The target was a DUF4262 domain-containing protein from Pseudomonadota: MNIIRAVALFAASLFSMNTSAKAPLPGFQLPKADSEYDEKVLADIKKVGWHHVHVRAEDGEPSFAYSLGFYANFGQPEIIVFGLPPHIAQQLLNITAIRFAGAKAAYETYTPYDDIAEGMRIAFIPVARQHYREYLGYAGWFYASIKADFPALQMVWPDKQGHFPWEPNYDQSFSRFQLLLDK

The starting design was a 93-residue minibinder: EEFTEEEEEEILELEEEVLNMEDYDKEDFVNFKEEASRILIELLFLETDDDDYVNKYGGLTPEEKEKRKAEALKRVLEALREFVKRQKERAKQ

Predicted starting complex, target first:
Amino acid sequence: MNIIRAVALFAASLFSMNTSAKAPLPGFQLPKADSEYDEKVLADIKKVGWHHVHVRAEDGEPSFAYSLGFYANFGQPEIIVFGLPPHIAQQLLNITAIRFAGAKAAYETYTPYDDIAEGMRIAFIPVARQHYREYLGYAGWFYASIKADFPALQMVWPDKQGHFPWEPNYDQSFSRFQLLLDK
Amino acid sequence: EEFTEEEEEEILELEEEVLNMEDYDKEDFVNFKEEASRILIELLFLETDDDDYVNKYGGLTPEEKEKRKAEALKRVLEALREFVKRQKERAKQ
């Protein structure tokens, strides 16, 4: 096992260590599991406070990952991110989970942050409600008791020159990896 | 420079020590997890060779990538050393 994989396994073990959920979200009830997969997801959310959902790339569609439980347990928006390798997406979601569990302030939209990933700025944008069913469908199931009324932000990463999609000099060849859900 | 076998062994030893730790400062632990996570994200980007994904470190030679991996691993080792040292010193007092 190479040392980088050992560090990754260690980090996964650290994030599996129990962190107490915050006060319950009013009106929210955990959905009834319909499968073994649902049972595992719900158990993780009870134990750790959240779970991640990963959707593989399909023909013509980029991959994406999102959090499940940030709103119910931390009072914070769910986070979705496109076009990154699954292990990287998981770690980006992990660091936001740590901050959200600590009751840190919400992220400002369209504002780059340099303290989420070393050497790369990360920004957030709102997710428009019209995209919830297509991209946050499992979260819609999880939040059914409150009619899928949960906030969500998309985590956005820059092109190789450090520009974001809303900047005029953004490299448009990167747009195929990141669908923007703010409109 | 290069990340040595001795340094790799030290990482593994310190990781095991952290995973077996039952008494630690909660704020220190949160800060350590955040720091480790930021460095791990960098390591994972440097390791990826999947052409279907954007590589933030595009344009680096293989030698430059290996140098950055070694530097990031040294930062992981230092973060482990500092966290463990602080917890041991707190336990003595």

The site had three parts. The target's N-terminal helix offered a nonpolar face, including I3, I4, V7, F10 and L14, to all three binder helices. Another target helix, carrying I88, Q91, L92 and I95, lay against binder helix 2. Nearby target loops, around L84, E118 and W157, met helix 2 and the loop after it. All structures and outcomes described here came from a predictive model, not from measurement, and real binding may differ.

The first step, I41F+L44Y, altered helix 2, where I41 touched target Q91 and L92, and L44 touched target H87 and I88. The takeaway was that predicted binding deteriorated sharply, and the starting sequence remained the working design. F41 added target A117, but Y44 only grazed H87, and binder F45 lost target M120. The two rings may have crowded the interface.

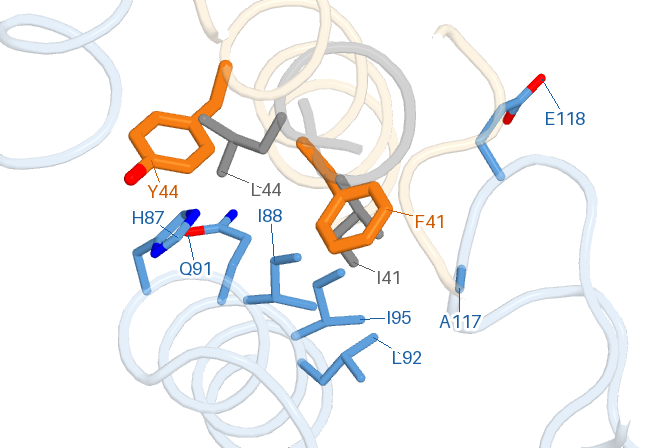
I41F+L44Y near target H87, I88, Q91 and L92, with old side chains gray, new ones orange and target residues blue. Only one of the repeated predictions is pictured each time, with dashes for its possible hydrogen bonds; a bond that most other predictions lack is treated as absent in the text.

F32D+L44V replaced two helix 2 residues that rested on target F10 and on target H87 and I88, respectively. With this pair, the modelled complex seemed far more loosely bound, and it was discarded. The binder could no longer be placed reliably. A carboxylate facing the target's nonpolar helix was a plausible cause, though neither substitution was tested alone.

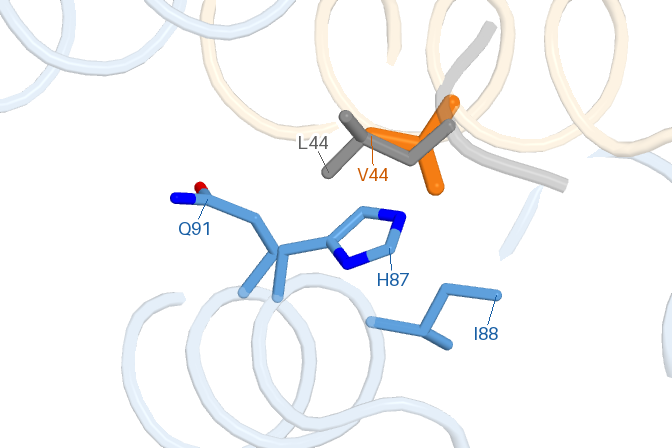
L44V beside target H87, I88 and Q91.

E8K reversed the charge of a helix 1 residue lying against target I3. It rendered the binder neither more nor less potent in prediction and was not kept. Lysine also touched I3, which suggested that the contact was indifferent to charge.

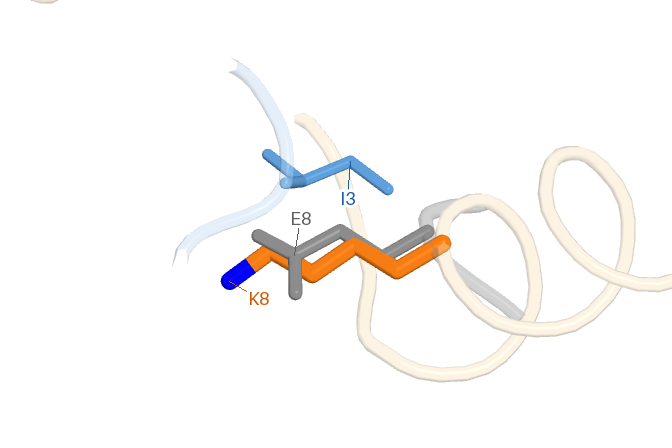
E8K beside target I3.

In V18F+L44M, the helix 1 valine had touched target F10, and the leucine target H87 and I88. Predicted binding suffered, and the pair was dropped. M44 kept both neighbours and added target Q91, but F18 found no stable partner, and binder L12, L19 and L43 lost contacts along the target's N-terminal helix. The larger residue at 18 may have disturbed that face.

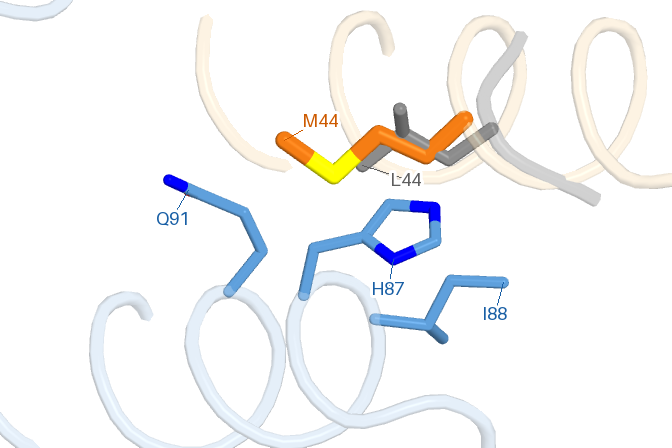
L44M beside target H87, I88 and Q91.

L40V shortened a helix 2 side chain between target A8 and Q91. The prediction classed it as affinity-enhancing, and it entered the working design. V40 retained both partners and added target V7 and A11. The smaller residue probably let the helices nest more closely.

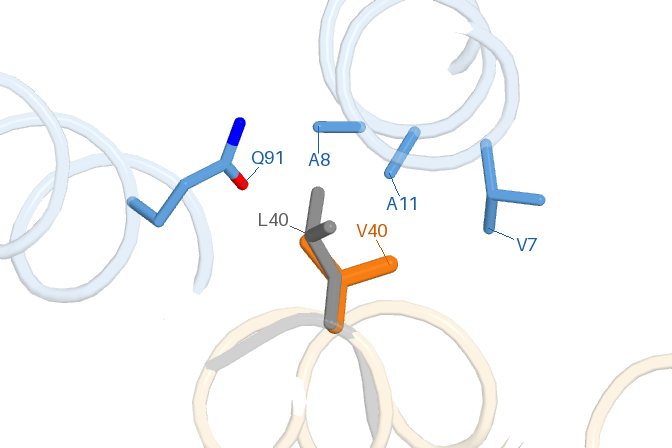
L40V among target V7, A8, A11 and Q91.

The next step was L12I+R38M+E42L+L43T. Binder L12 and L43 had touched target I3 and I4, respectively, and E42 target E118, while R38 lay along target I95, D115 and I116 and hydrogen-bonded to the D115 backbone. The upshot was weaker predicted binding, and the set was rejected. I12 and T43 kept their partners, but M38 lost the hydrogen bond and I116, and L42 scarcely reached E118. A looser hold on this target loop was one possible explanation.

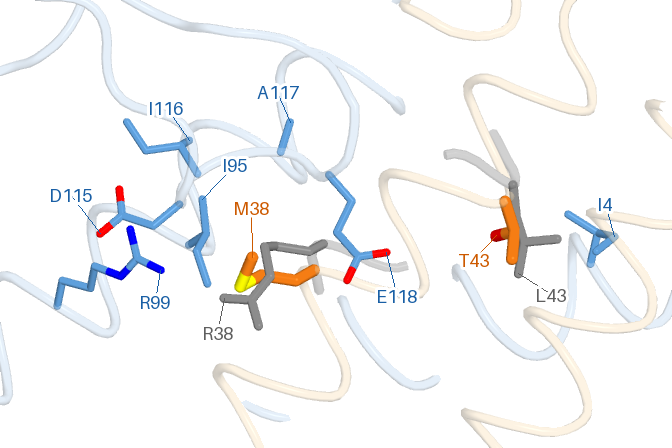
R38M+L43T with target I4, I95, D115 and I116.

Y57F removed the hydroxyl from a binder loop residue that only brushed target E118. The modelled complex seemed just as tightly bound, and tyrosine stayed. F57 lightly touched target E118 and G119, so the hydroxyl apparently contributed little.

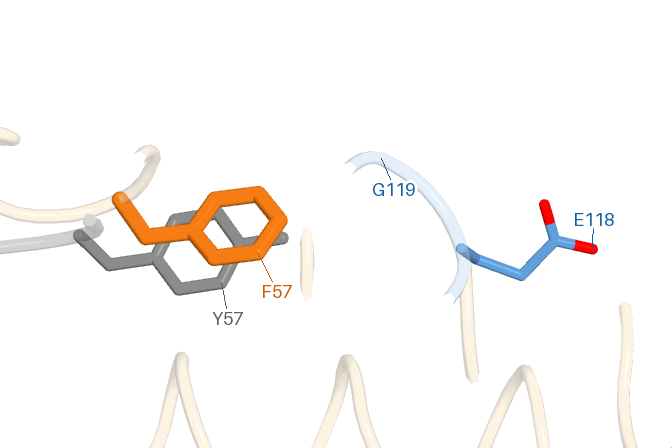
Y57F near target E118 and G119.

E42K+L44W+E47L+Y53L spanned helix 2 and the loop. The old residues had touched, in order, target E118; H87, I88 and Q91; I4; and F174 and F177. The set left predicted potency essentially unchanged and was not adopted. K42 stayed on target E118, W44 kept only I88, L47 added A8, and L53 met P85, W157 and F177. Gains may have offset losses, but a large ring at binder position 44 was evidently tolerable in this company.

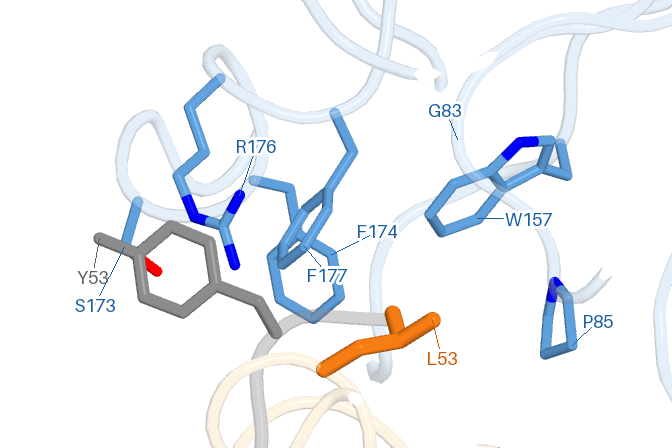
Y53L among target P85, W157, F174 and F177.

In S37T+I39L+V54P+K56I, helix 2 residue S37 had touched target I95, and I39 had no consistent partner. In the loop, V54 had met target W157, and K56 had hydrogen-bonded to the target G119 backbone. Predicted binding improved, and all four were carried forward. T37 added target Q91 and P54 added target L84, while L39 and I56 made only glancing contacts. Threonine's extra methyl and a loop stiffened by proline may have helped, although no contribution was isolated.

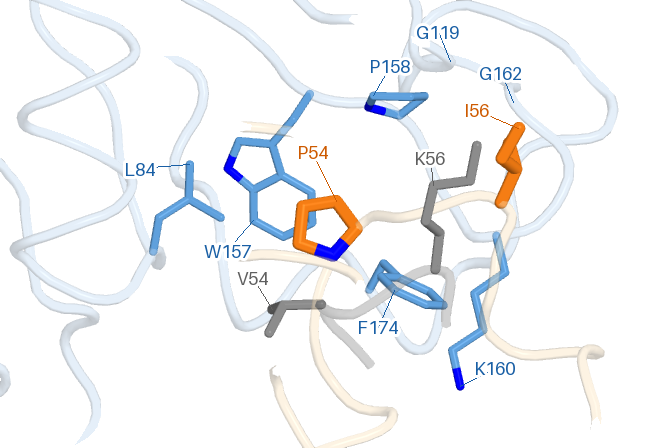
V54P+K56I near target L84, G119, W157 and K160.

F45A removed a helix 2 ring seated against target L84, I88 and M120. It was classed as affinity-reducing in the model, and phenylalanine was retained. Alanine hardly reached I88 and lost the other two, presumably leaving a hydrophobic hollow unfilled.

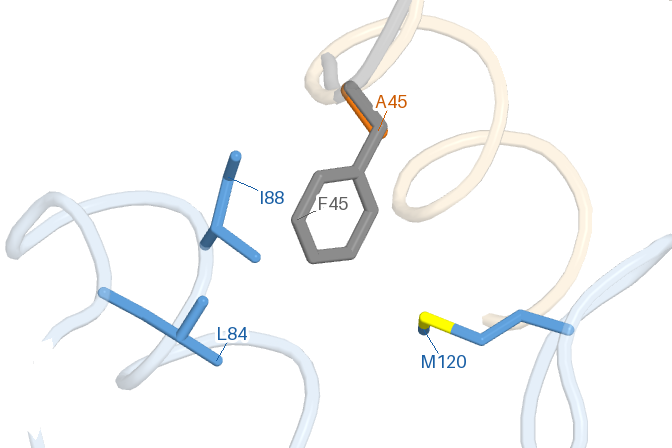
F45A facing target L84, I88 and M120.

Y24V+R38Q changed a binder loop tyrosine on target M17 and the arginine that lay along target I95, D115 and I116 and formed a salt bridge with E118. On balance, predicted binding held steady, and neither was kept. V24 had no lasting contact, while Q38 hydrogen-bonded to the target D115 backbone. Set beside the earlier methionine, this hinted that hydrogen bonding mattered more than charge at position 38.

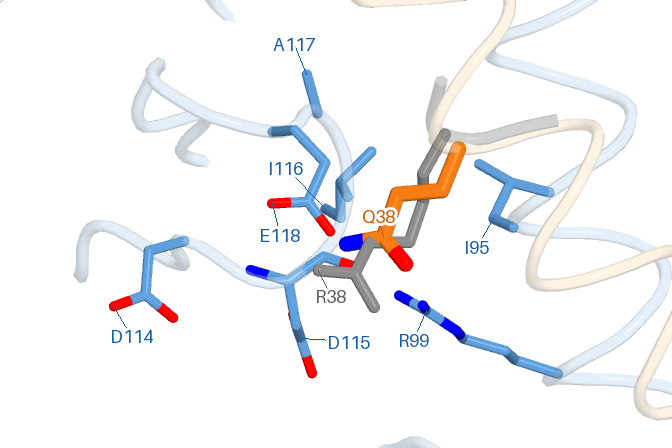
R38Q near target I95, D115, I116 and E118.

V30Q+I56K replaced two marginal contacts, from helix 2 to target I98 and from the loop to target G119 and K160. The computed complex seemed as tightly bound as before, and the working design stood. Q30 hydrogen-bonded to the I98 backbone and K56 returned to G119, while binder T37 lost target Q91. The reversion suggested that isoleucine at 56 had not been essential to the earlier gain.

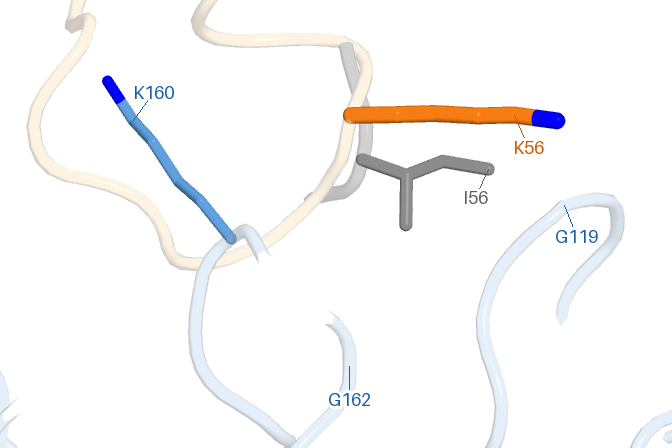
I56K near target G119 and K160.

Y53F trimmed a binder loop residue resting on target L84 and P85. It made the binder no more and no less potent in prediction and was set aside. F53 kept both partners and added target I88, so the ring seemed sufficient without its hydroxyl.

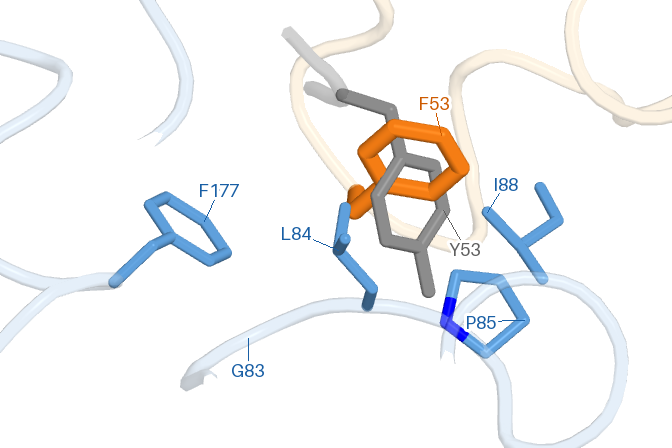
Y53F beside target L84, P85 and I88.

In E34A+G59D, the helix 2 glutamate had touched target I95 and I98 and formed a salt bridge with R99, whereas the loop glycine had no regular partner. Here predicted binding improved, and both joined the working design. A34 only skimmed its former neighbours, but D59 formed a salt bridge with target K160 and a hydrogen bond to Q161. Binder R38 also bonded to the target D114 backbone, and binder Y57 reached target M120. These gains plausibly outweighed the lost ion pair, though the substitutions were not separated.

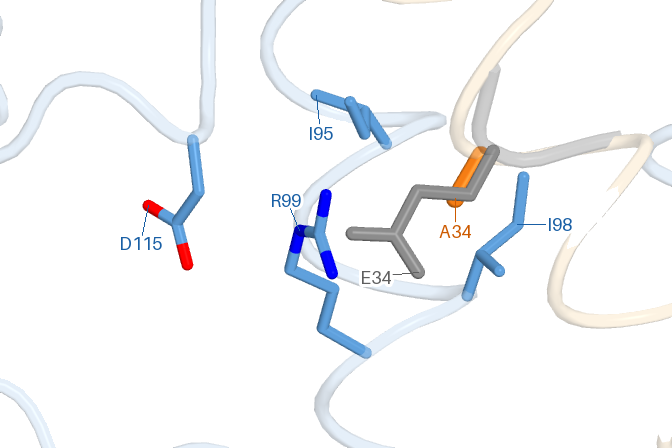
E34A near target I95, I98 and R99.

K69V altered a helix 3 residue lying on target I4. Its predicted class was affinity-neutral, and lysine remained. Valine preserved the contact, which probably needed only aliphatic carbon. Binder E47 gained polar contacts with target N2 and R5, while R38 lost its bond to target D114.

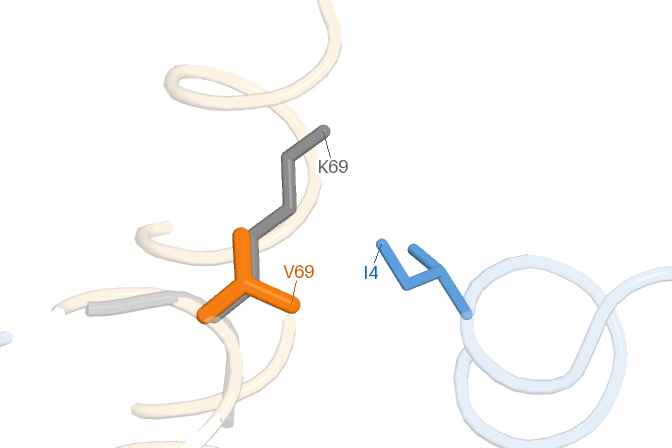
K69V beside target I4.

In E8D+I41L+F45M+R68M, E8 had touched target I3, and helix 3 residue R68 had grazed target G119. I41 had sat against target Q91, L92 and A117, and F45 against target L84, I88 and M120. The result was a steep fall in predicted binding, and the set was discarded. D8 and L41 kept their partners, but M45 lost L84, M68 had none, and binder R38 lost contacts with target D114 and D115. Reshaping positions 41 and 45 may have unsettled helix 2, but the contacts only partly explained so large a loss.

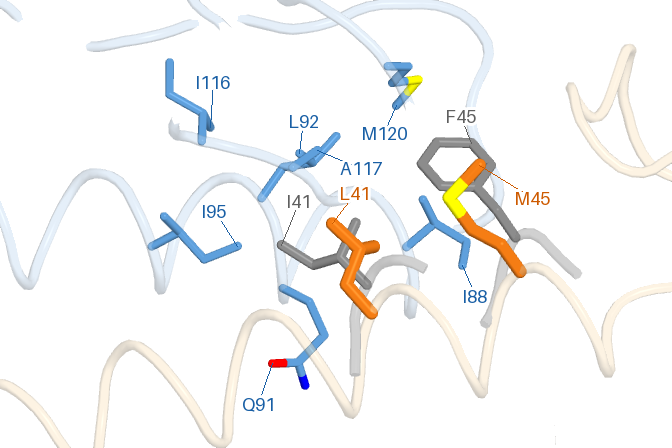
I41L+F45M among target I88, Q91, L92, A117 and M120.

L19M+L39Y replaced a helix 1 leucine on target F10 and a helix 2 leucine on target E118. With these, the modelled complex seemed more loosely bound, and both leucines stayed. Y39 still met E118, but the binder shifted: M19 moved to target A12, and helix 1 lost contacts with target I3 and F10. The new alignment presumably fitted that nonpolar face less well.

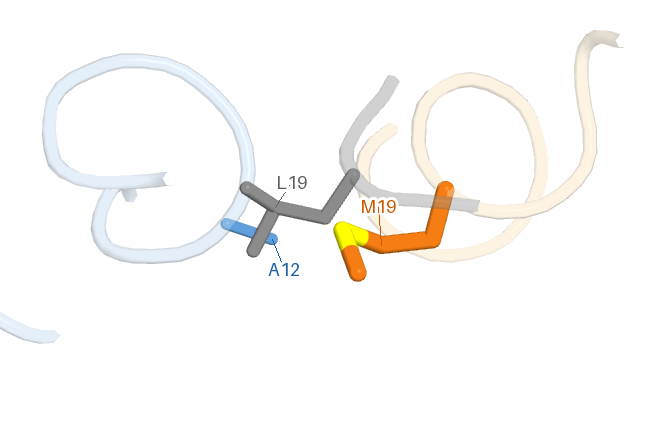
L19M near target A12, with the old binder laid onto the new pose.

E47D+Y57K changed a helix 2 residue touching target I4 and a loop residue touching target M120. It rendered the binder less potent in prediction and was rejected. D47 kept I4, but K57 merely brushed target G119 and M120, and binder R38 lost hydrogen bonds to the target backbone at D114 and E118. Since phenylalanine had been tolerated at 57, losing the ring was a possible cause.

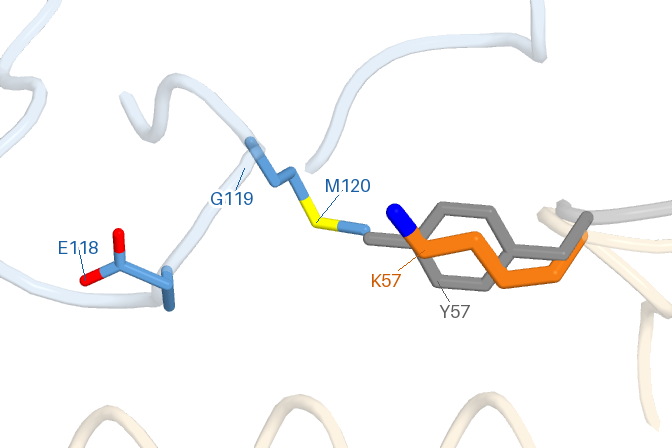
Y57K near target E118, G119 and M120.

The best design carried E34A+S37T+I39L+L40V+V54P+K56I+G59D, had a confidently modelled interface, and was predicted to bind far better than the start: EEFTEEEEEEILELEEEVLNMEDYDKEDFVNFKAEATRLVIELLFLETDDDDYPNIYGDLTPEEKEKRKAEALKRVLEALREFVKRQKERAKQ

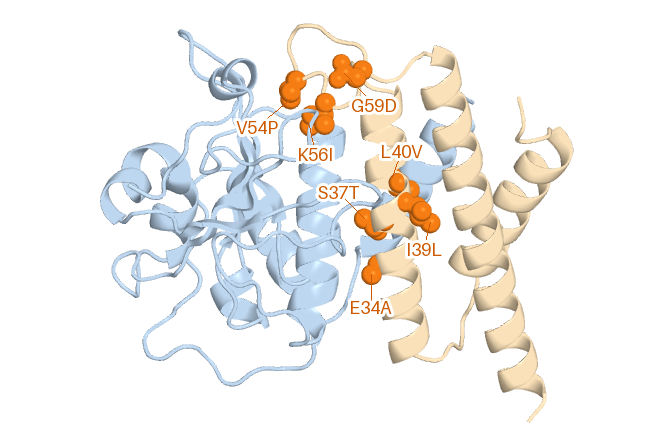
The final complex, with the target pale blue, the binder pale orange and side chains that differ from the start as orange spheres.

Overall, the predictions favored a closely fitted hydrophobic face on binder helix 2. The clearest evidence supported a compact valine at 40, against target V7, A8 and A11, and a phenylalanine at 45, against target L84, I88 and M120. Combined steps also supported keeping binder I41, along with V18, L19 and F32 around target F10, and placing threonine at 37.

Around that core, the predictions favored a hydrogen-bond donor at binder position 38 and a loop with proline at 54 against target W157, an aromatic ring at 57 and an aspartate at 59 facing target K160, although these preferences also came from combined steps. Binder positions 8, 53 and 69 tolerated the single substitutions tried. The changes to avoid, on the predicted evidence, were removing the ring at 45 and, less certainly, reshaping 41, placing a charge at 32 or disturbing helix 1 where it met the target's N-terminal helix.